# A nanobody against a DUF4864 domain-containing protein

The nanobody in this study covered a mixed surface on a DUF4864 domain-containing protein from Alphaproteobacteria. Helices supplied a hydrophobic patch of methionine and phenylalanine, with accessible backbone at nearby glycines. Beside them, strands presented acidic side chains and an arginine.

Target sequence: MPSPRSLFLLFVLVFGQALPAAAQDNAPKADKSGIVKVIQGQLAAFQADRAADAFSYASPGIQAMFGTPDRFMEMVRGGYMPVYRPREVQFLDLVVEGGRLAQRVLLVGPDGLPVVAWYFMEKQADGAWRIDGVELRGSEDRTT

Starting nanobody: EVQLVESGGGLVQAGGSLRLSCVASGIGANLKLMAWYRQPPGNERDWVATIVKRFTFYADSVKGRFTVSRDNAKNTLYLQMNSLEPEDTATYYCWDNWRKIWGQGTLVTVSS

The predicted pose of the binder on its target:
């Protein structure tokens, strides 16, 4: 004979355990090829010194924070040399960090030292991806 | 769970100066791509200044009067505001672009 406490526990457990599964998804693998294409496009634009083209791959927020392609290019040349002139490029995993989607890329710059670039990606209303920031990790650049 | 806390706002007369601070706290706090924004009363939030590595960039309306800087050992972002004008009256926010977080803001009022 089930006790009234058993019925209350069943109601509480069912209600309390009903976590929405829709909050969890497989976003990191949803569009890796599209993300890779965007990053490759910006890397090619840097190598061709096409400042406006390189800037166009950045998110609207990044564009606003720098204002012009020339300011953006100045920052990349001076602070992100492995992104500006990579000798080696290897795409790694697509991950989520802090709720942000990031494509990890192994880069070797002109100094021959490997770094891992974390490309934070932002999906636009039209479904296109933009680069919403890059952080260099791994062999931290101690000189800058 | 990094938090940003601004301070240093207040009432100042036109032509005066203020120094704002934004302290980043929490495990993993660091200052990578940071910016100052401001929201004038009844208006939208406007970009003021950006700092990334050794590079600084400014909105035209503040260039030459404002200086953004940081102290990475203290995880603190600064905004030195000189030659303040009444149109500089706003709530000033720091922005961490990597984490997509805002501080709670500090009010600056410039009286004539």
């Amino acid at each position: 004979m089930p006790s009234p406490r058993s019925l209350f526990l069943l109601f509480v457990l069912v209600f309390g355990q009903a976590l929405p599964a829709a909050a969890q998804d497989n976003a990191p693998k949803a569009d890796k090829s599209g993300i890779v294409k965007v990053i490759q496009g910006q890397l090619a634009a840097f190598q061709a010194d096409r400042a406006a083209d390189a800037f166009s791959y950045a998110s609207p927020g990044i564009q606003a924070m720098f204002g012009t392609p020339d300011r953006f290019m100045e920052m990349v040349r001076g602070g992100y040399m492995p992104v500006y002139r990579p000798r080696e490029v290897q795409f790694l995993d697509l991950v989520v960090e802090g709720g942000r989607l990031a494509q990890r890329v192994l880069l070797v710059g002109p100094d021959g030292l490997p770094v891992v670039a974390w490309y934070f990606m932002e999906k636009q209303a039209d479904g296109a991806w933009r680069i919403d920031g890059v952080e260099l990790r791994g062999s931290e650049d101690r000189t800058t | 769970e990094v938090q940003l806390v601004e301070s240093g706002g207040g009432l100042v007369q036109a032509g005066g100066s203020l120094r704002l601070s934004c302290v980043a706290s929490g495990i993993g706090a660091n200052l990578k791509l940071m910016a100052w924004y401001r929201q004038p009363p009844g208006n939208e939030r406007d970009w003021v200044a950006t700092i990334v590595k050794r590079f600084t960039f400014y909105a035209d309306s503040v260039k030459g009067r404002f200086t953004v800087s940081r102290d990475n050992a203290k995880n603190t972002l600064y905004l030195q505001m000189n030659s303040l004008e009444p149109e500089d009256t706003a709530t000033y926010y720091c922005w961490d672009n990597w984490r997509k977080i805002w501080g709670q803001g500090t009010l600056v009022t410039v009286s004539s």

All structures and outcomes described here were computed, and none was measured. Residues are numbered sequentially along each chain, not by an antibody scheme. Each step made one or two swaps in the working design, meaning the best binder so far, and was judged against it.

## 1. T50N and F55Y

In the binder's CDR2, T50 lay against target M65 and hydrogen-bonded to its backbone, while F55 rested on target E74, M75 and G78. With T50N and F55Y, the predicted affinity fell, and both swaps were dropped. The variant could not be placed reliably on the target, so no contacts explained the loss.

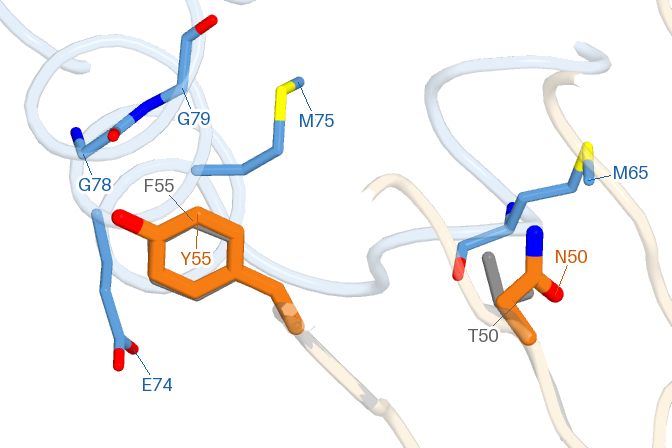
F55Y and T50N laid onto the earlier pose near target M65, E74, M75 and G78, with old side chains in gray, new ones in orange and target residues in blue. These views use one predicted model apiece and draw its polar contacts as dashes; the description keeps to bonds found in a majority of the models.

## 2. T50I and F57I

T50I removed the hydroxyl beside the backbone of target M65, and F57I replaced a ring that touched target F66, R71 and M75. Once they were introduced, the nanobody became a weaker binder in the prediction, and neither was kept. No dependable pose emerged. Isoleucine cannot supply threonine's side-chain hydrogen bond, which may have contributed.

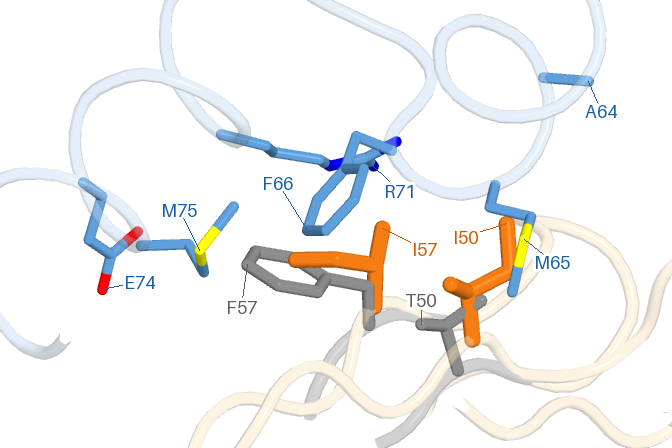
F57I and T50I laid onto the earlier pose, beside target M65, F66, R71 and M75.

## 3. R54T and W95F

Binder R54 hydrogen-bonded to the backbone of target G78, and W95 in CDR3 leaned on target M65. Swapped into the working design, R54T and W95F impaired predicted binding and were discarded. The pose was uncertain, leaving the cause open.

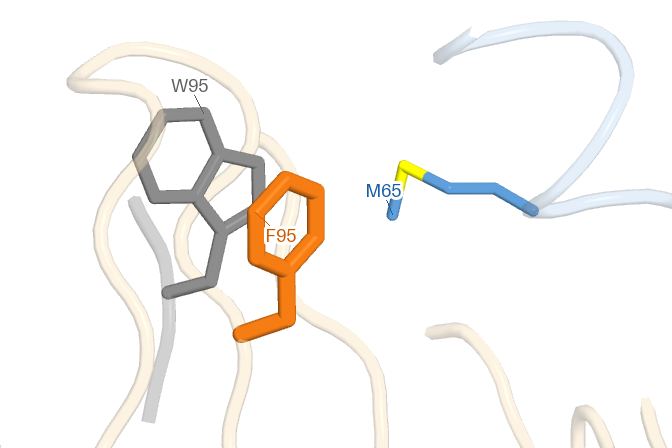
W95F beside target M65.

## 4. K53H and F57E

Binder K53 lay along target G79 and Y80, hydrogen-bonding to the glycine's backbone, while binder F57 covered target F66, R71 and M75. The K53H and F57E mutant was predicted to be affinity-reducing and was set aside. Glutamate might in principle have paired with target R71, but there was no trustworthy pose to show what either new residue did.

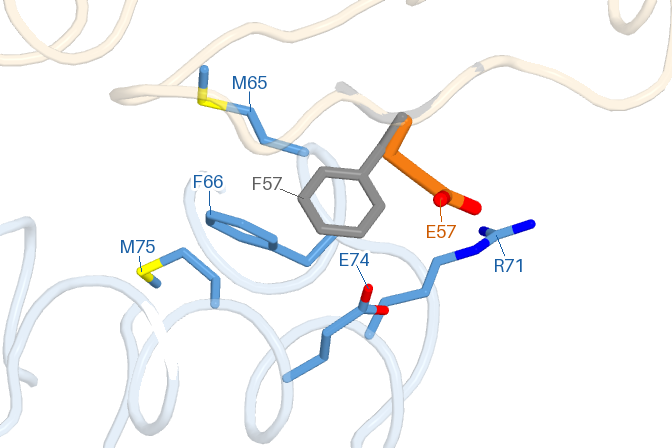
F57E laid onto the earlier pose, near target F66, R71, E74 and M75.

## 5. F55Y and W95A

F55Y added a hydroxyl to the ring lying on target E74, M75 and G78, and W95A removed the indole touching target M65. When they were introduced, modelled binding declined, so the starting design stood. Placement was again unreliable. Lost cover over the methionine and an awkwardly buried hydroxyl were both possible causes.

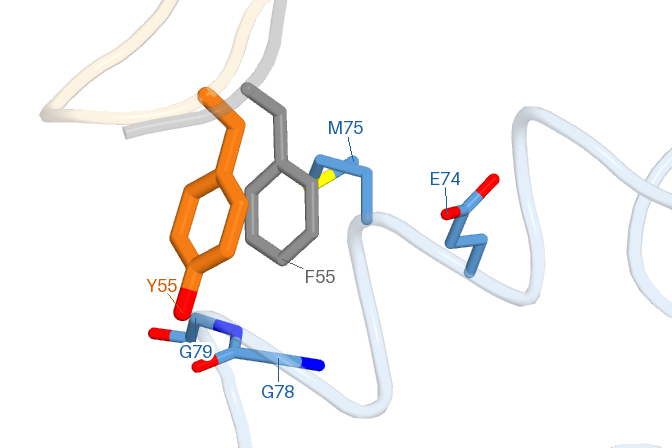
F55Y beside target E74, M75, G78 and G79.

## 6. L33V and Y58E

L33 in CDR1 contacted target M65, whereas binder Y58 only grazed target R71. With L33V and Y58E, the predicted affinity stayed about where it was, and the working design was unchanged.

The valine still reached target M65, and the glutamate made no salt bridge with target R71. The pose shifted, separating binder K63 from that similarly charged arginine but also pulling binder W95 off the methionine. These effects may have cancelled.

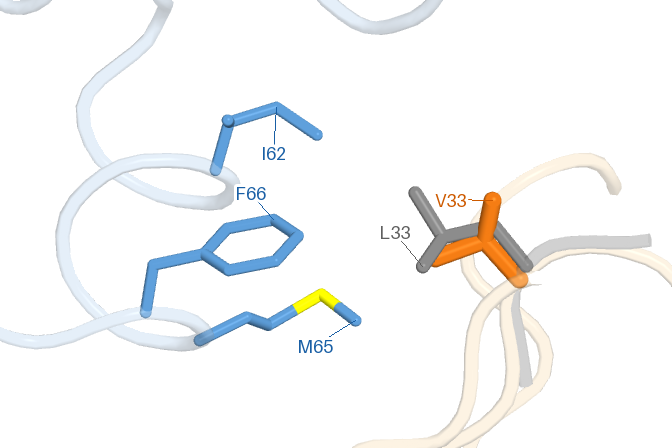
L33V near target I62, M65 and F66.

## 7. F57N

F57N put a smaller, polar side chain where the ring had met target F66, R71 and M75. Once it was introduced, the nanobody was predicted to be a far tighter binder, and it became the working design.

N57 hydrogen-bonded to target R71 and to the backbone of target M65 and F66, while still touching F66. In the shifted pose, binder A35 reached target M65 and the backbone of binder T56 bonded to target R71. Binder K63 moved away from that arginine, and binder K53 lost its bond to target G79. Removing the bulky ring probably let the nanobody settle more favorably, with the amide satisfying nearby polar groups.

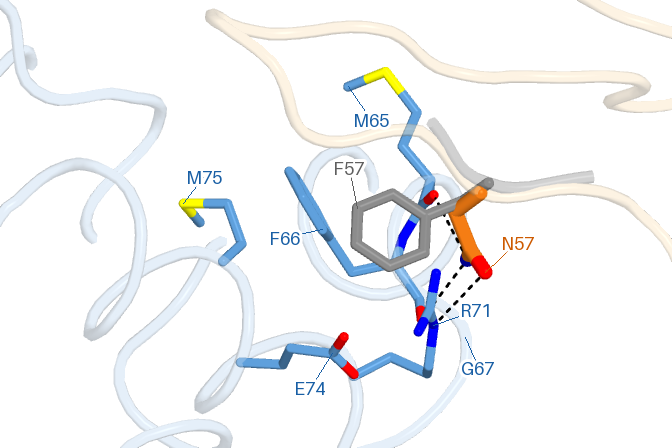
F57N among target M65, F66, R71 and M75.

## 8. L33F and N97H

Binder L33 now touched target M65 and F66. N97 in CDR3 also touched target M65 and made hydrogen bonds with target R100 and the backbone of target D132. Swapped into the working design, L33F and N97H boosted predicted binding, and both were carried forward.

Each ring kept its predecessor's hydrophobic contacts and added target I62. H97 retained the bond to target D132, and binder W98 gained contact with target G133 and V134. Fuller coverage of the hydrophobic patch was the likely benefit, though neither swap was tested alone.

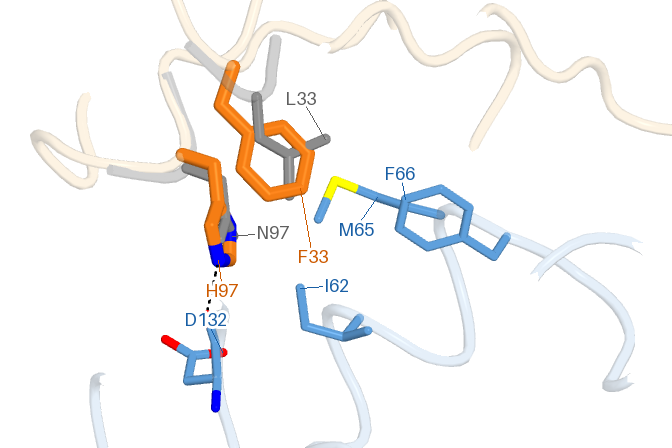
N97H and L33F beside target I62, M65, F66 and D132.

## 9. T56S and W95F

Binder T56 bonded through its backbone to target R71, and binder W95 now only brushed target M65. When T56S and W95F entered the working design, computed binding declined, and they were dropped.

Neither new residue held a steady target contact, although binder H97 gained packing against target D132. The larger originals may have helped position their loops, but the two effects could not be separated.

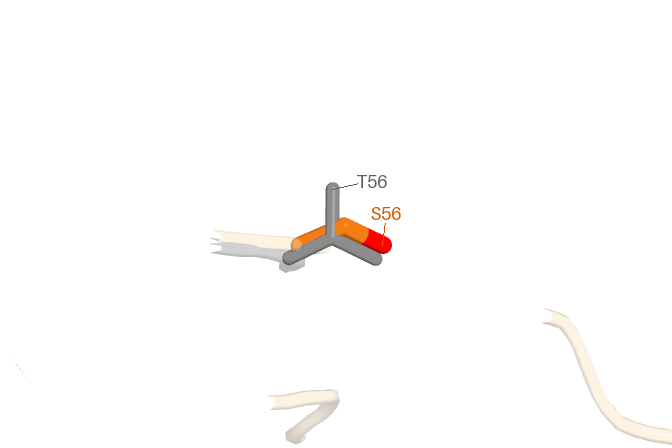
T56S, with no target residue close enough to be drawn.

## 10. K53R

Binder K53 lay against target G79 and Y80. With K53R, the expected affinity remained about the same, and lysine was retained.

Arginine touched target Y80 and hydrogen-bonded to the backbone of target G79. Binder F55 exchanged target G78 for F66, while binder N57 lost its packing on that phenylalanine. The two long, basic side chains appeared interchangeable here.

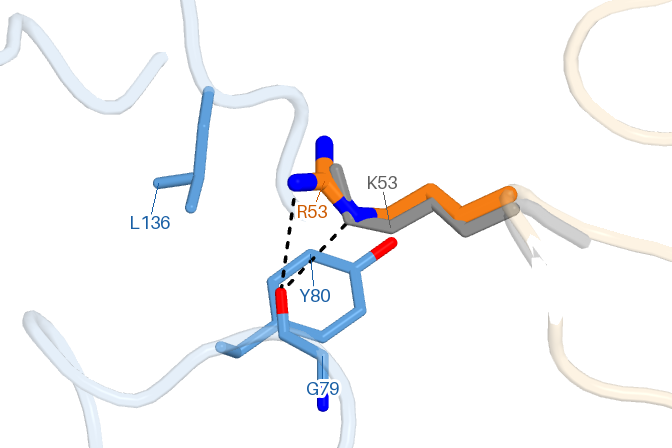
K53R near target G79, Y80 and L136.

## 11. K32D and T50N

K32 in CDR1 formed a salt bridge with target E135, and binder T50 both touched and hydrogen-bonded to target M65. Once K32D and T50N were introduced, the nanobody became a far weaker binder in the model, and the pair was rejected.

D32 had no lasting target contact, and N50 kept the hydrogen bond without the packing. Binder F33, T56 and N57 also lost interactions, although binder V52 gained target M75. Reversing the charge opposite a glutamate was probably costly, and losing threonine's methyl group may have added to the cost.

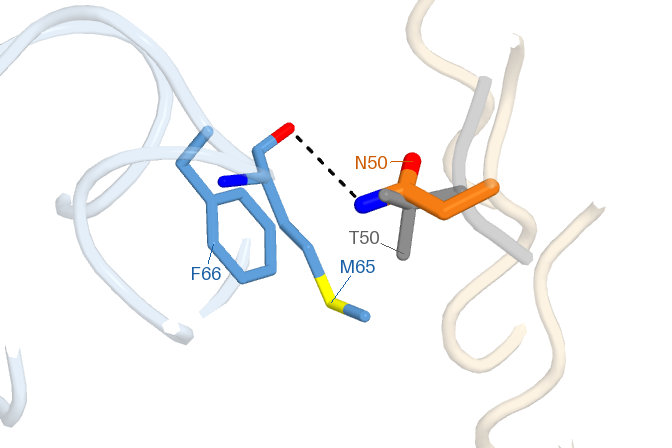
T50N beside target M65 and F66.

## 12. K53T and R54Q

Binder K53 rested on target G79 and Y80, while binder R54 scarcely reached target G78. Placed in the working design, K53T and R54Q impaired predicted binding, and the variant was not kept.

T53 only skimmed target Y80, and Q54 found no stable partner. Binder N57 lost its hydrogen bond to target R71, while binder H97 gained one to target D132. Threonine may have been too short to replace lysine's packing, though that swap was not isolated.

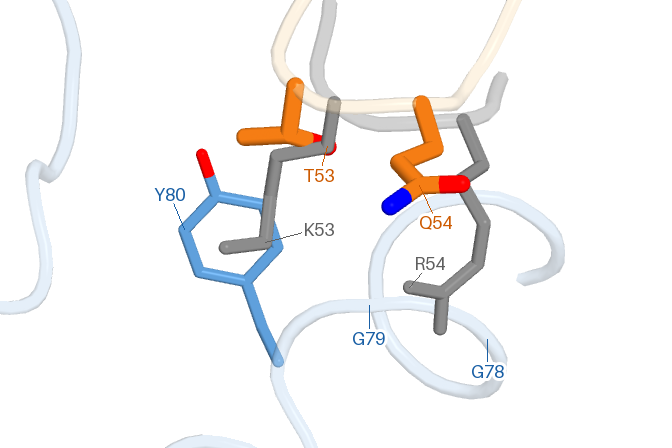
K53T and R54Q near target G78, G79 and Y80.

## 13. K53R and H97Y

Binder K53 contacted target G79 and Y80, and binder H97 sat on target I62 and M65 while bonding to the backbone of target D132. The prediction classed the K53R and H97Y mutant as strongly affinity-reducing, and it was discarded.

Y97 extended to target G61 and hydrogen-bonded to target I62 and D132, while R53 gained a salt bridge with target E140. The pose shifted: binder W47 and D60 engaged target R71, but binder W47, V52 and T56 lost contacts with target A64, F66 and R71, respectively. Since K53R alone had been neutral, tyrosine was the likelier cause, perhaps because its greater length pushed the nanobody out of position.

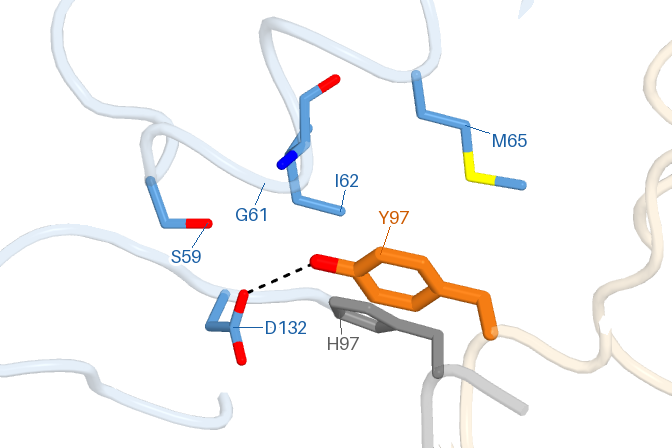
H97Y among target G61, I62, M65 and D132.

## 14. R54Q and N57G

Binder R54 made only glancing contact with target G78, whereas binder N57 hydrogen-bonded to target M65, F66 and R71. When R54Q and N57G were introduced, predicted binding improved, and both joined the working design.

Q54 bonded to the backbone of target G78. G57 hardly touched target R71, but the binder's framework W47 gained packing on target F66 and R71 and a hydrogen bond to the backbone of target M65. Binder F55 and T56 each gave up a contact. Glycine may have made room for the tryptophan to take over from asparagine, although the gain could be credited only to the pair.

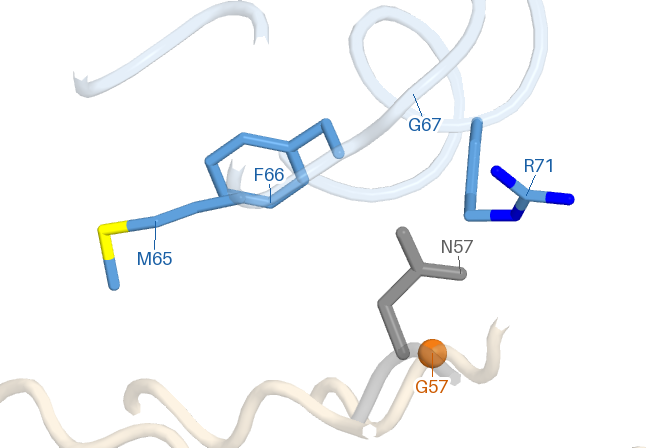
N57G beside target M65, F66, G67 and R71.

## 15. V52Y

Binder V52 nestled against target F66 and M75. With V52Y, the computed affinity fell sharply, and valine stayed.

Tyrosine touched target M75 and Y80 and hydrogen-bonded to the latter. However, the pose moved, taking binder T50 off target F66 and binder K53 off target G79 and Y80. The ring was probably too large for the space that valine filled.

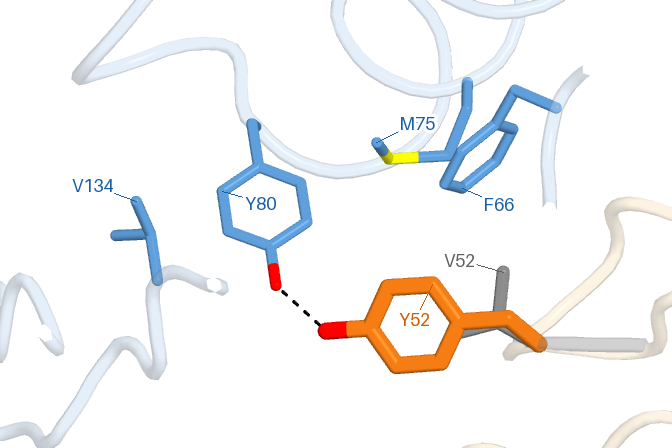
V52Y near target F66, M75, Y80 and V134, with the old binder laid onto the new pose.

## 16. K32Y and F33Y

Binder K32 paired with target E135, and binder F33 covered target I62, M65 and F66. Once K32Y and F33Y were introduced, the nanobody was predicted to bind far more weakly, and neither was kept.

Y32 touched target E135 but could not form the salt bridge. Y33 kept target I62 but left M65 and F66, hydrogen-bonding instead to target Y80 and the backbone of target V134. The new bonds apparently did not repay the lost charge pair and hydrophobic cover, though each swap's share was unknown.

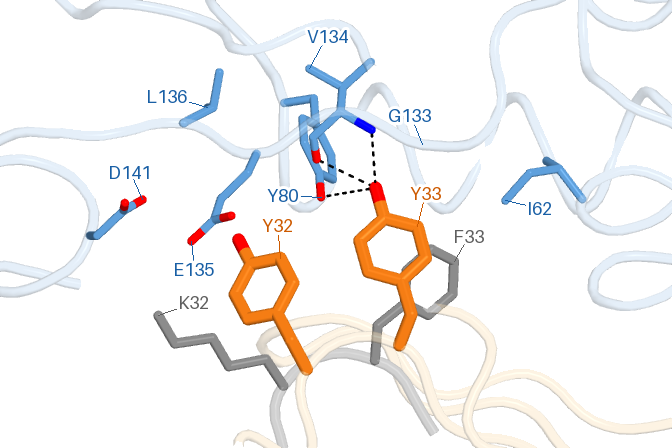
F33Y and K32Y near target I62, Y80, G133, V134 and E135.

## What the target wants from a binder

The best design came from step 14 and differed from the start by L33F, R54Q, F57G and N97H. It was predicted to bind far better than the starting nanobody, with a confidently modelled interface.

Final nanobody: EVQLVESGGGLVQAGGSLRLSCVASGIGANLKFMAWYRQPPGNERDWVATIVKQFTGYADSVKGRFTVSRDNAKNTLYLQMNSLEPEDTATYYCWDHWRKIWGQGTLVTVSS

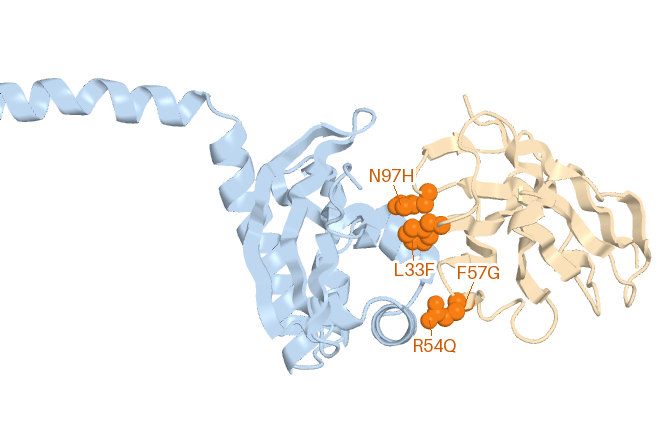
The whole final complex, with the target in pale blue, the binder in pale orange and side chains that differ from the start as orange spheres.

The predictions favored close cover of target I62, M65, F66 and M75. The binder supplied it with rings at F33, W47, F55, W95 and H97, and compact side chains at T50 and V52. Binder W47, T50, Q54 and H97 also hydrogen-bonded to target backbone. Binder position 57 did best with a small residue, and replacing its phenylalanine gave the only gain traceable to a single swap.

Around that core, the favored design paired binder K32, K100 and D60 with target E135, D132 and R71, respectively. Binder W98 lay across the target's strands, and a long basic residue at binder position 53 lay against target Y80.

The predictions disfavored tyrosine at binder position 52, and probably at 97, even where it added hydrogen bonds. Variants that replaced binder K32, T50 or W95, or added a hydroxyl to F33 or F55, also fared worse, although those warnings rested on paired swaps.